# Side-chain replacements in an antibody Fv against a bacterial DUF4258 domain-containing protein

Target, a DUF4258 domain-containing protein: MRDKVRNRQYVKTLHAEEEMSDDELTIFDVERGILTGEIVERQKDAQTGEWKYLVRGHTVTGDDIAVVGNIGLTGKLVIITVYRL

Starting Fv, numbered sequentially along each chain: VH: QVQLVESGGGVVRPGRSLRLSCAASGFTLSSYNMNWVRQAPGKGLEWVAYIKKRRNKKYYRDSVKGRFTISRDDSKNTLYLQMNSLRTEDTAVYYCAREMLTDYRSFGRLRALDVWGLGTTVTVSS VL: DIVMTQSPLSLSVTPGEPASISCRSSQSLLDIVAALWLDWYLQKPGHSPQLLIYLLSNRASGVPDRFSGSGSGTEYTLKISRVEAEDVGVYYCMQTYYKPYTFGQGTKLEIK

Predicted structure:
Amino acid sequence: MRDKVRNRQYVKTLHAEEEMSDDELTIFDVERGILTGEIVERQKDAQTGEWKYLVRGHTVTGDDIAVVGNIGLTGKLVIITVYRL
Amino acid sequence: QVQLVESGGGVVRPGRSLRLSCAASGFTLSSYNMNWVRQAPGKGLEWVAYIKKRRNKKYYRDSVKGRFTISRDDSKNTLYLQMNSLRTEDTAVYYCAREMLTDYRSFGRLRALDVWGLGTTVTVSS
Amino acid sequence: DIVMTQSPLSLSVTPGEPASISCRSSQSLLDIVAALWLDWYLQKPGHSPQLLIYLLSNRASGVPDRFSGSGSGTEYTLKISRVEAEDVGVYYCMQTYYKPYTFGQGTKLEIK
């Protein structure tokens, strides 16, 4: 996940963009959250068979943030949702 | 015991204003995202407004935007809905409702409404 | 707005028998990796709504295990494996994927 962020090999879902607006989070906060964070959970989606990862990290200002993502079929990181803790 | 109790409903003519209150007990209101949901007589549930915990970010359904204002007073542990320019279609029972807290292991922010108030009735008629 | 359509709008069930309530969304509540922002509520006669199911399939605290939720894409189902008298009321699905949040029109469950 960190390499995908560093190389800008990621996309955001529409839902993730709405949650960022909802919690007043910038893309820099999300990037920082992934780069400072640890995977604390994973879940295999029963419908797609793909793994989702829950990352806990910190925003640019140091607030706790959660980021949910997977590695999609293209090899890019898909940011599914994000929210403040 | 966690509880929400609404008040301030009544019968008013179109164009008038009312302020609804929702008193919270057993929990700190400012720690939760809060909602107003209404139910017209004999009809289903309709989401009205939303306020973010600890922040002043607010959302409204389009039909009330510009007329209704959601707010809270943390010192009184109370949520409010200021309703201006009331219309007959605003006639409903109004509920305040609390969004459940998100577990740190959740794969998304939980948005379900786990505690509902008793409701207060607003009737707008000529 | 996402329109939520419930069926049936009313059903009458013999105690002890199963019931199934459907909810359909006008657009997918799934993102690329299946975010499932669908909740179920019960409003018993004369009472405020109460949460039954959150995030498609998770039972709220105190909800009996005879209630279960499932679904995918645009189709969602609440099942009651064995209906009891206290299950009478109006059931609502609610999507919280996209603002404004929207409810289905409700399904009234009665006992025969």
């Amino acid at each position: 996940m960190r390499d995908k962020v560093r190389n800008r090999q990621y996309v955001k879902t529409l839902h993730a963009e709405e949650e960022m607006s909802d919690d007043e989070l910038t893309i820099f906060d999300v990037e920082r959250g992934i780069l400072t964070g640890e995977i604390v959970e994973r879940q295999k989606d029963a419908q797609t068979g793909e793994w989702k990862y829950l990352v806990r990290g910190h925003t640019v200002t140091g607030d706790d943030i959660a980021v949910v993502g997977n590695i999609g079929l293209t090899g890019k990181l898909v940011i599914i949702t994000v929210y403040r803790l | 015991q966690v509880q929400l109790v609404e008040s301030g409903g009544g019968v008013v003519r179109p164009g008038r204003s009312l302020r609804l209150s929702c008193a919270a007990s057993g929990f700190t209101l400012s720690s939760y995202n809060m909602n107003w949901v209404r139910q017209a007589p004999g009809k289903g549930l309709e989401w009205v407004a939303y306020i973010k915990k600890r922040r002043n970010k607010k959302y409204y359904r389009d039909s009330v935007k510009g007329r209704f204002t959601i707010s809270r007073d943390d010192s009184k542990n109370t949520l409010y809905l200021q309703m201006n320019s009331l219309r007959t279609e605003d006639t409903a029972v109004y509920y305040c409702a609390r969004e459940m807290l998100t577990d740190y292991r959740s794969f998304g922010r939980l948005r379900a409404l786990d505690v509902w108030g008793l409701g207060t009735t607003v009737t707008v008629s000529s | 707005d996402i329109v939520m359509t419930q069926s049936p709008l009313s059903l009458s069930v013999t105690p002890g028998e199963p019931a199934s309530i459907s909810c359909r969304s006008s657009q997918s509540l799934l993102d690329i990796v299946a975010a499932l922002w669908l909740d179920w509520y019960l409003q018993k006669p004369g009472h405020s709504p109460q949460l039954l199911i959150y995030l498609l399939s998770n039972r709220a605290s105190g909800v009996p295990d005879r209630f279960s939720g499932s679904g995918s894409g645009t189709e969602y189902t609440l099942k009651i494996s064995r209906v009891e008298a206290e299950d009478v009321g109006v059931y609502y699905c609610m999507q919280t994927y996209y603002k404004p949040y929207t409810f289905g029109q409700g399904t009234k469950l009665e006992i025969k």

All structures and binding outcomes here were predicted by computation rather than measured in a laboratory.

1. The first candidate carried VH K52R/R111D. VH K52 had formed salt bridges with target D22 and D23, while VH R111 had paired with target E19 and hydrogen-bonded to H15. Predicted binding dropped, so the starting design remained the current lead. The candidate could not be placed reliably on the target, leaving its contacts unknown. An aspartate near target E19 may have turned attraction into repulsion, but neither replacement was tested alone.

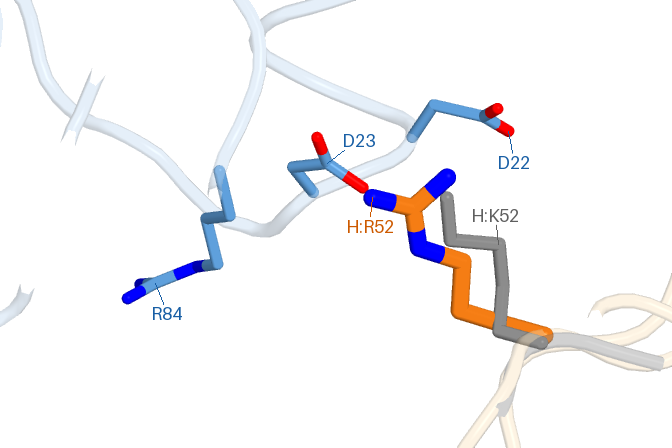
VH K52R laid onto the earlier pose near target D22, D23 and R84, with the old side chain gray, the new one orange and target residues blue. Only one of the repeated predictions is pictured each time, with dashes for its possible hydrogen bonds; the text goes by what most predictions agree on, which may be fewer bonds.

2. Next came VH G108Y with VL V33Y. The glycine had grazed target V68, T81 and Y83, and the valine had rested against target K52, N70 and I80. The pair was a predicted improvement and became the current lead. VH Y108 hydrogen-bonded to target K52 and lay against T81, while VL Y33 contacted target D45, T48 and I80. Either ring may have filled space that a smaller residue had left open.

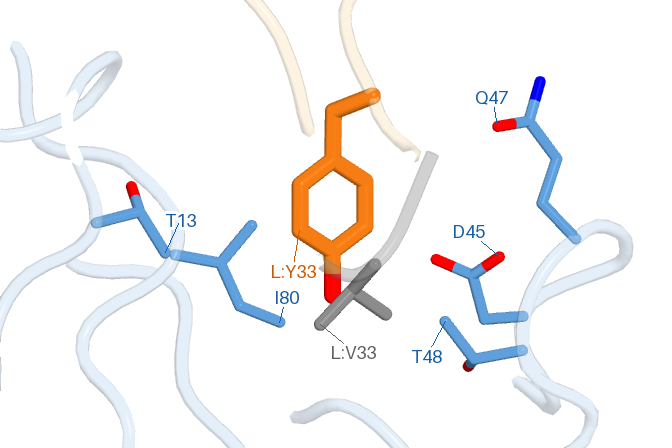
VL V33Y near target T13, D45, Q47, T48 and I80, with the old binder laid onto the new pose.

3. VH Y59K/R109P replaced a tyrosine hydrogen-bonded to target D22 and an arginine that had paired with target E19 and D23 and touched Y83. Carrying both, the Fv was expected to bind far more strongly, and it became the current lead. VH K59 formed salt bridges with target E18 and D22 and a hydrogen bond with S21. VH P109 nestled against target E19, T81 and Y83. Lysine plausibly suited the acidic helix, and proline may have stiffened CDR-H3 enough to offset the arginine's lost salt bridges.

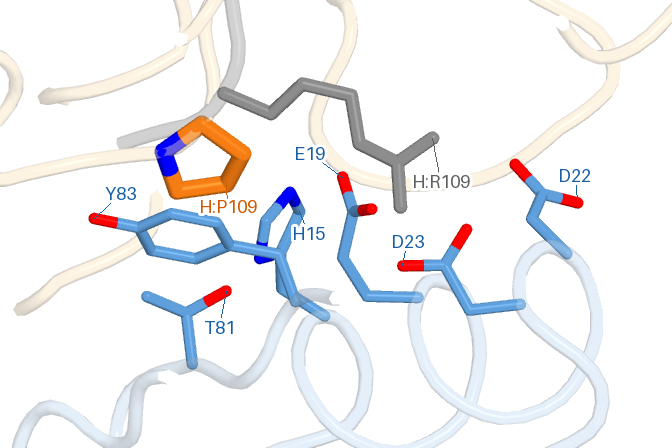
VH R109P beside target H15, E19, D22, D23, T81 and Y83.

4. This candidate combined VH Y104P with VL Y98D. VH Y104 had touched target R56 and L85, with a backbone hydrogen bond to R56, and VL Y98 had covered target L14 and E18. The variant showed much poorer predicted binding and was set aside. Proline still touched target R56 but lost the hydrogen bond, and aspartate sat near target E18. Both the missing bond and the repulsion between acids could have contributed.

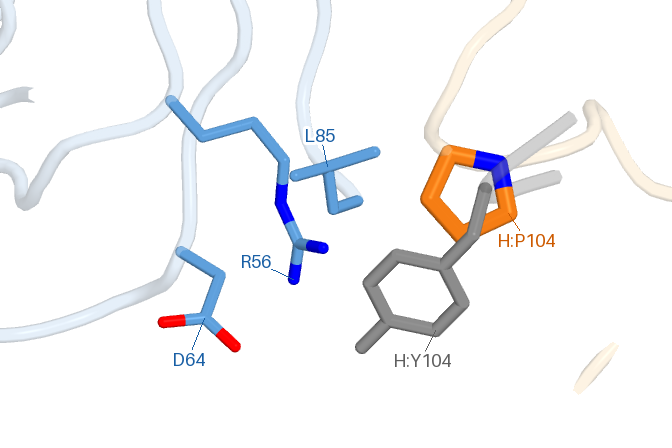
VH Y104P beside target R56, D64 and L85.

5. VH Y50R/F107P changed a tyrosine resting on target D22 and a phenylalanine lodged among target strand residues E41, R42, Q43, K52, Y53, L54 and V68. In the model, this Fv fell far short of the current lead. VH R50 gained a salt bridge with target D22, but VH P107 retained only a backbone hydrogen bond to target Y83. The new charge pair probably could not repay the loss of such broad packing.

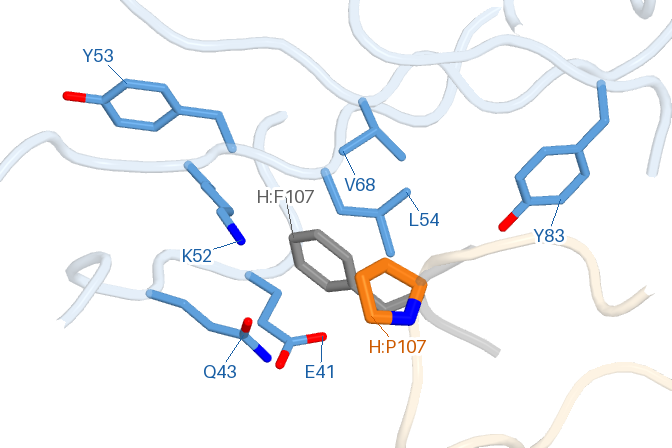
VH F107P among target E41, Q43, K52, Y53, L54, V68 and Y83.

6. VH K59T was tried with VL Y98R. The lysine had engaged target E18, S21 and D22, and the tyrosine target L14 and E18. Computed binding held about steady, and the current lead was kept. VH T59 only brushed target D22, while VL R98 lay against target E18. The arginine's charge may have compensated for the lysine's, or those salt bridges mattered less than they appeared to.

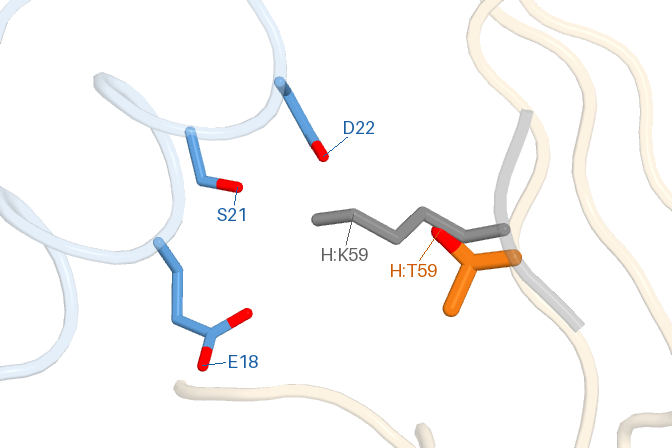
VH K59T beside target E18, S21 and D22.

7. The next pair was VH K57R and VL W37Q. The lysine had leaned on target D22 and E24, and the tryptophan on target H15, I80 and T81. The prediction was a step back from the current lead. VH R57 hydrogen-bonded to target S21 and still touched E24, whereas VL Q37 made no lasting contact. Glutamine probably could not replace the broad indole surface, although the arginine may have shared responsibility.

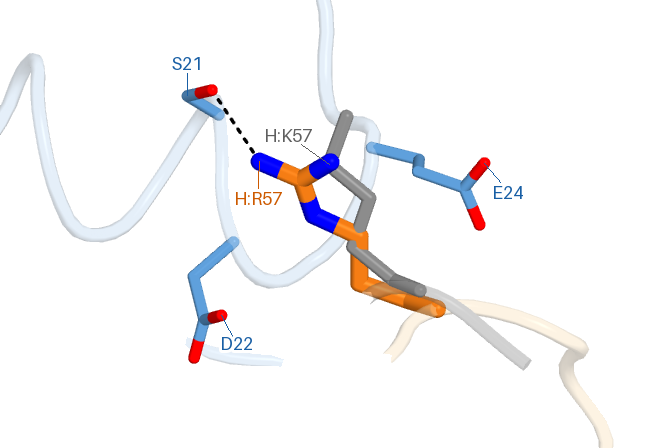
VH K57R beside target S21, D22 and E24.

8. VH T102M/R111W altered a threonine touching target Y83 and an arginine salt-bridged to target E19 and D22. With these replacements, the Fv was predicted to be a much weaker binder than the current lead. Methionine kept the contact with target Y83, and tryptophan lay against target E19 without pairing charges. VH K59 also lost its bonds to target S21 and D22, suggesting that added bulk disturbed the neighboring polar contacts.

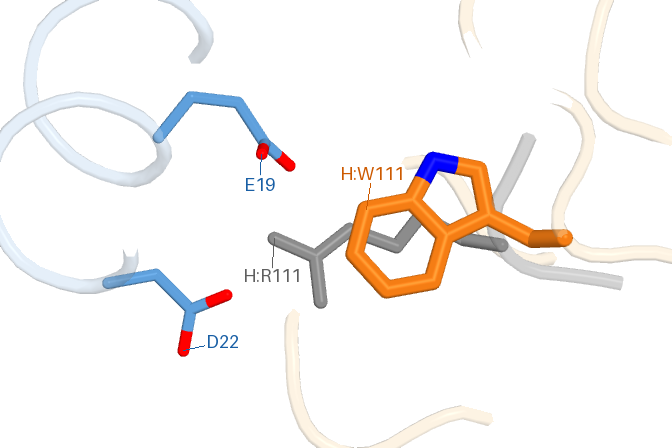
VH R111W beside target E19 and D22.

9. VH K59S came with VL Y97N. The lysine had bonded to target E18, S21 and D22, and the tyrosine had covered target L14 and H15. This candidate showed far poorer modelled binding. Neither new side chain held a stable contact, and the Fv shifted on the target. Since candidate 6 had tolerated a small residue at VH 59, the lost ring was a plausible cause, though not an isolated one.

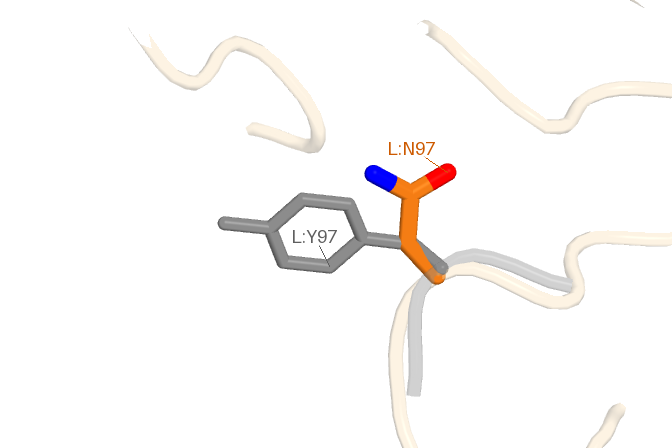
VL Y97N, with the old binder laid onto the new pose and no target residue near enough to draw.

10. VL Y97F/K99R replaced the same tyrosine over target L14 and H15, plus a lysine paired with target E18 and D22. The resulting Fv greatly underperformed the current lead in the prediction. VL F97 kept only target H15, and VL R99 only target D22, while VH K59 lost its bonds to target S21 and D22. This helix seemed to require particular side-chain shapes as well as aromatic character and positive charge.

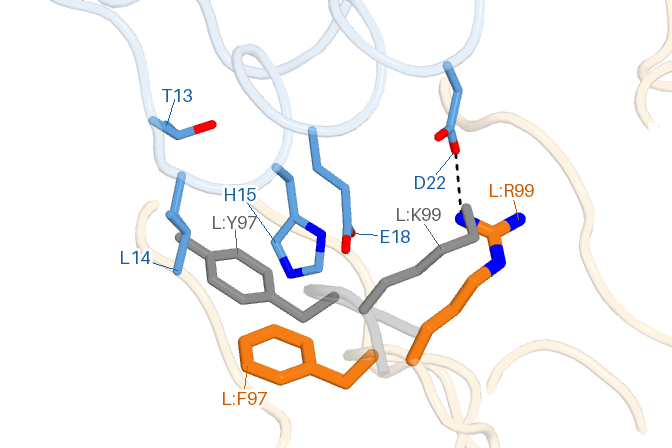
VL Y97F/K99R beside target T13, L14, H15, E18 and D22.

11. VH F107M was tried with VL Y33F. The phenylalanine had spanned the target's strands, and the tyrosine had hydrogen-bonded to target N70 and touched I80. Binding fell sharply, according to the model. VH M107 kept much of the strand patch but lost target E41 and R42. VL F33 touched target K52, N70 and I80 without the hydrogen bond. The flat ring at VH 107, the hydroxyl at VL 33, or both probably mattered.

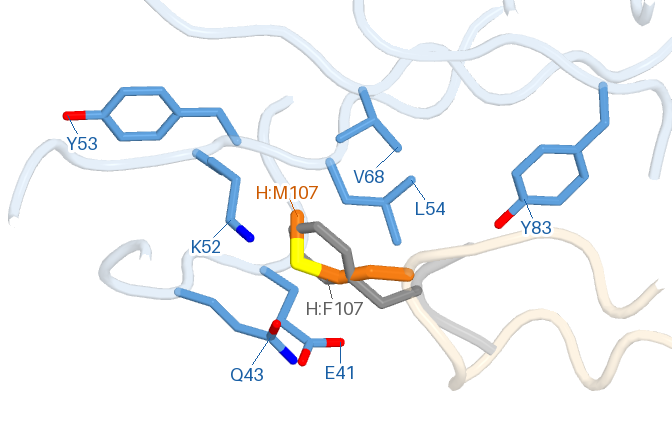
VH F107M among target E41, Q43, K52, Y53, L54, V68 and Y83.

12. This candidate joined VH Y104W to VL I32V. The tyrosine had contacted target R56 and L85, and the isoleucine had made a backbone hydrogen bond to target Q47. The computed result was a large regression from the current lead. VH W104 lay against target V40, R56 and L85 without the backbone bond to R56, and VL V32 only skimmed target T13. VH F107 also lost its backbone bond to target Y83, so the larger ring may have nudged CDR-H3.

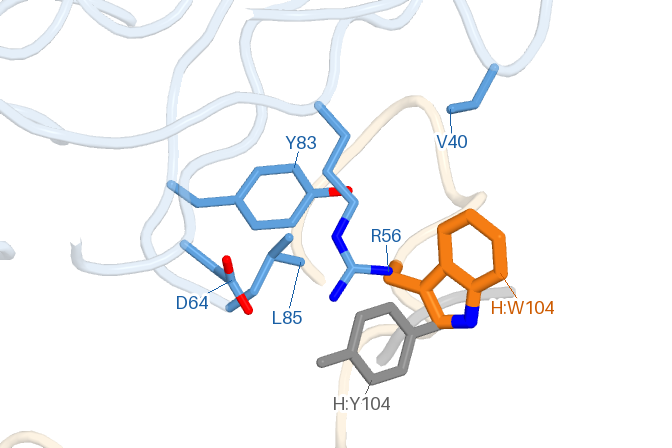
VH Y104W beside target V40, R56, D64, Y83 and L85.

13. VH S106I accompanied VL Y98H. The serine had made a backbone hydrogen bond to target Y83, and the tyrosine had rested on target L14 and E18. Carrying both, the Fv was expected to bind far more weakly than the current lead. VL H98 hydrogen-bonded to target E18, but VH I106 had no consistent contact, and VH Y104 lost its bond to target R56. A branched side chain may have distorted the loop where it met the strands.

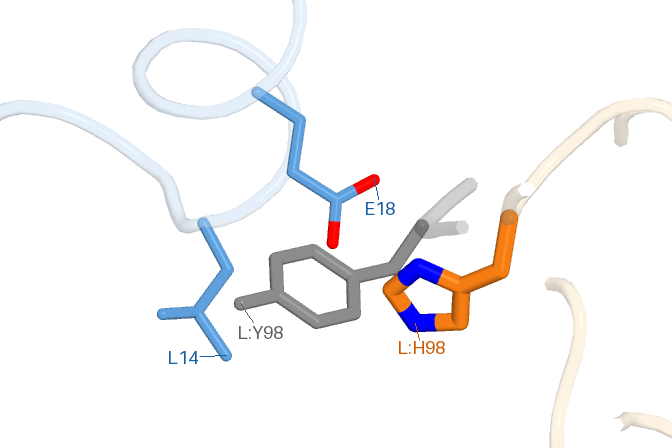
VL Y98H beside target L14 and E18.

14. Next were VH R111H and VL I32L. The arginine had paired with target E19 and D22, and the isoleucine had made its backbone bond to target Q47. The variant showed better predicted binding and became the current lead. VH H111 hydrogen-bonded to target E19 and packed against it, VL L32 only grazed target Q47 and T48, and VH Y104 lost its packing. A compact polar ring may have fitted well at VH 111, but the contacts did not readily explain the gain.

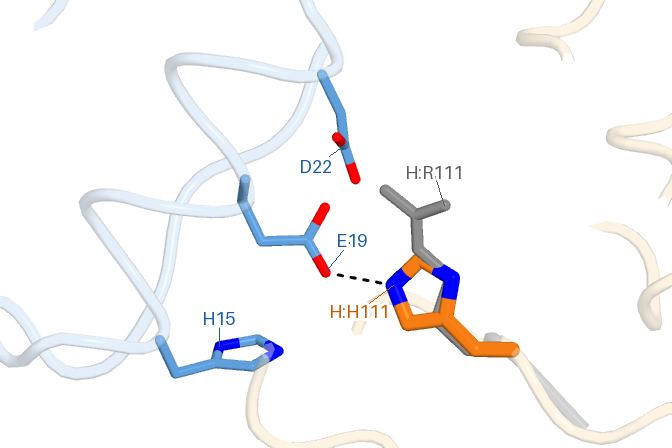
VH R111H beside target H15, E19 and D22.

15. VH K57Y/D103V changed a lysine lying against target D22 and E24 and an aspartate that had scarcely reached target L85. In the model, this Fv performed far below the current lead. VH Y57 hydrogen-bonded to target S21 and touched D22, while VH V103 found no steady partner. VH K59 lost its bonds to target E18 and S21, so the tyrosine may have competed with it while also removing a useful charge.

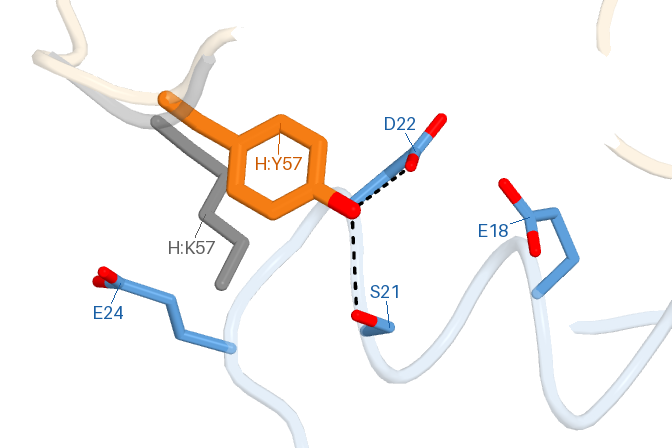
VH K57Y beside target E18, S21, D22 and E24.

16. VH K59Y was tried with VL T96S. The lysine had bonded to target E18, S21 and D22, and the threonine had lightly touched target H15. Predicted binding dropped, and the current lead stayed. VH Y59 hydrogen-bonded to target D22 and rested on it, while VL S96 remained marginal. Trading salt bridges for a neutral ring was the likelier cost, consistent with candidate 3, though the serine could not be excluded.

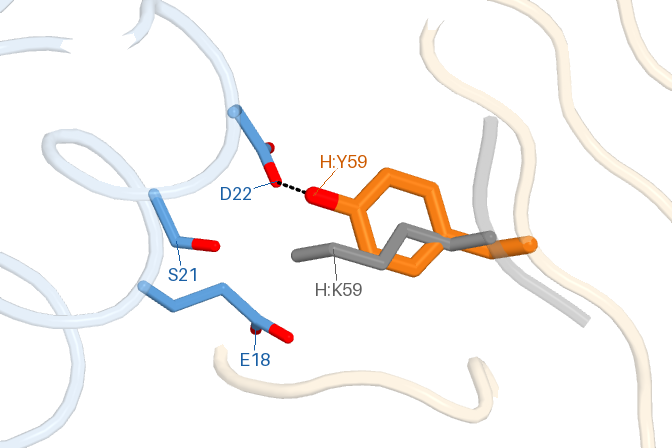
VH K59Y beside target E18, S21 and D22.

The best design overall was candidate 14, carrying VH Y59K/G108Y/R109P/R111H and VL I32L/V33Y. It was predicted to bind far better than the start, with a confidently modelled interface.

Its sequence: VH: QVQLVESGGGVVRPGRSLRLSCAASGFTLSSYNMNWVRQAPGKGLEWVAYIKKRRNKKKYRDSVKGRFTISRDDSKNTLYLQMNSLRTEDTAVYYCAREMLTDYRSFYPLHALDVWGLGTTVTVSS VL: DIVMTQSPLSLSVTPGEPASISCRSSQSLLDLYAALWLDWYLQKPGHSPQLLIYLLSNRASGVPDRFSGSGSGTEYTLKISRVEAEDVGVYYCMQTYYKPYTFGQGTKLEIK

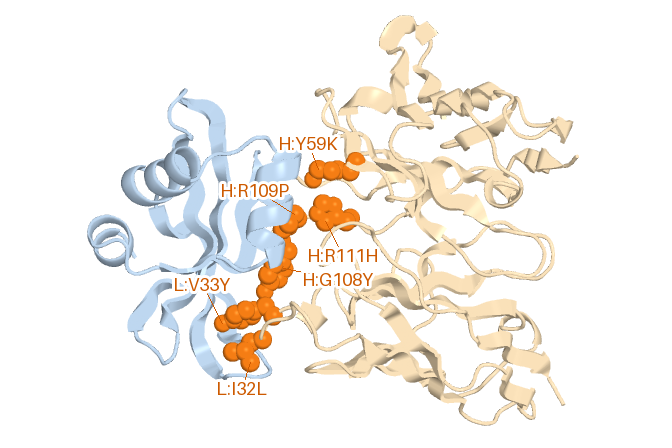
The whole final complex, with the target pale blue, the binder pale orange and side chains that differ from the start as orange spheres.

Because replacements came in pairs, the preferences of single positions remained inferences. Against the target's strands, the predictions favored phenylalanine at VH 107, followed by tyrosine and proline at VH 108 and 109, with VH Y104 and S106 preserving backbone hydrogen bonds. They also favored VL Y33 reaching target N70, and the rings of VL W37 and Y97 around target H15.

Facing the target's acidic stretch from E18 to E24, the predictions favored lysines at VH 52, 57 and 59 and VL 99, with a compact hydrogen-bonding histidine at VH 111. They disfavored designs that added acids beside this stretch, put tryptophan at VH 104 or 111, or removed contacting rings. Even conservative replacements fared poorly when they gave up the hydroxyl of VL Y33 or Y97 together with other contacts.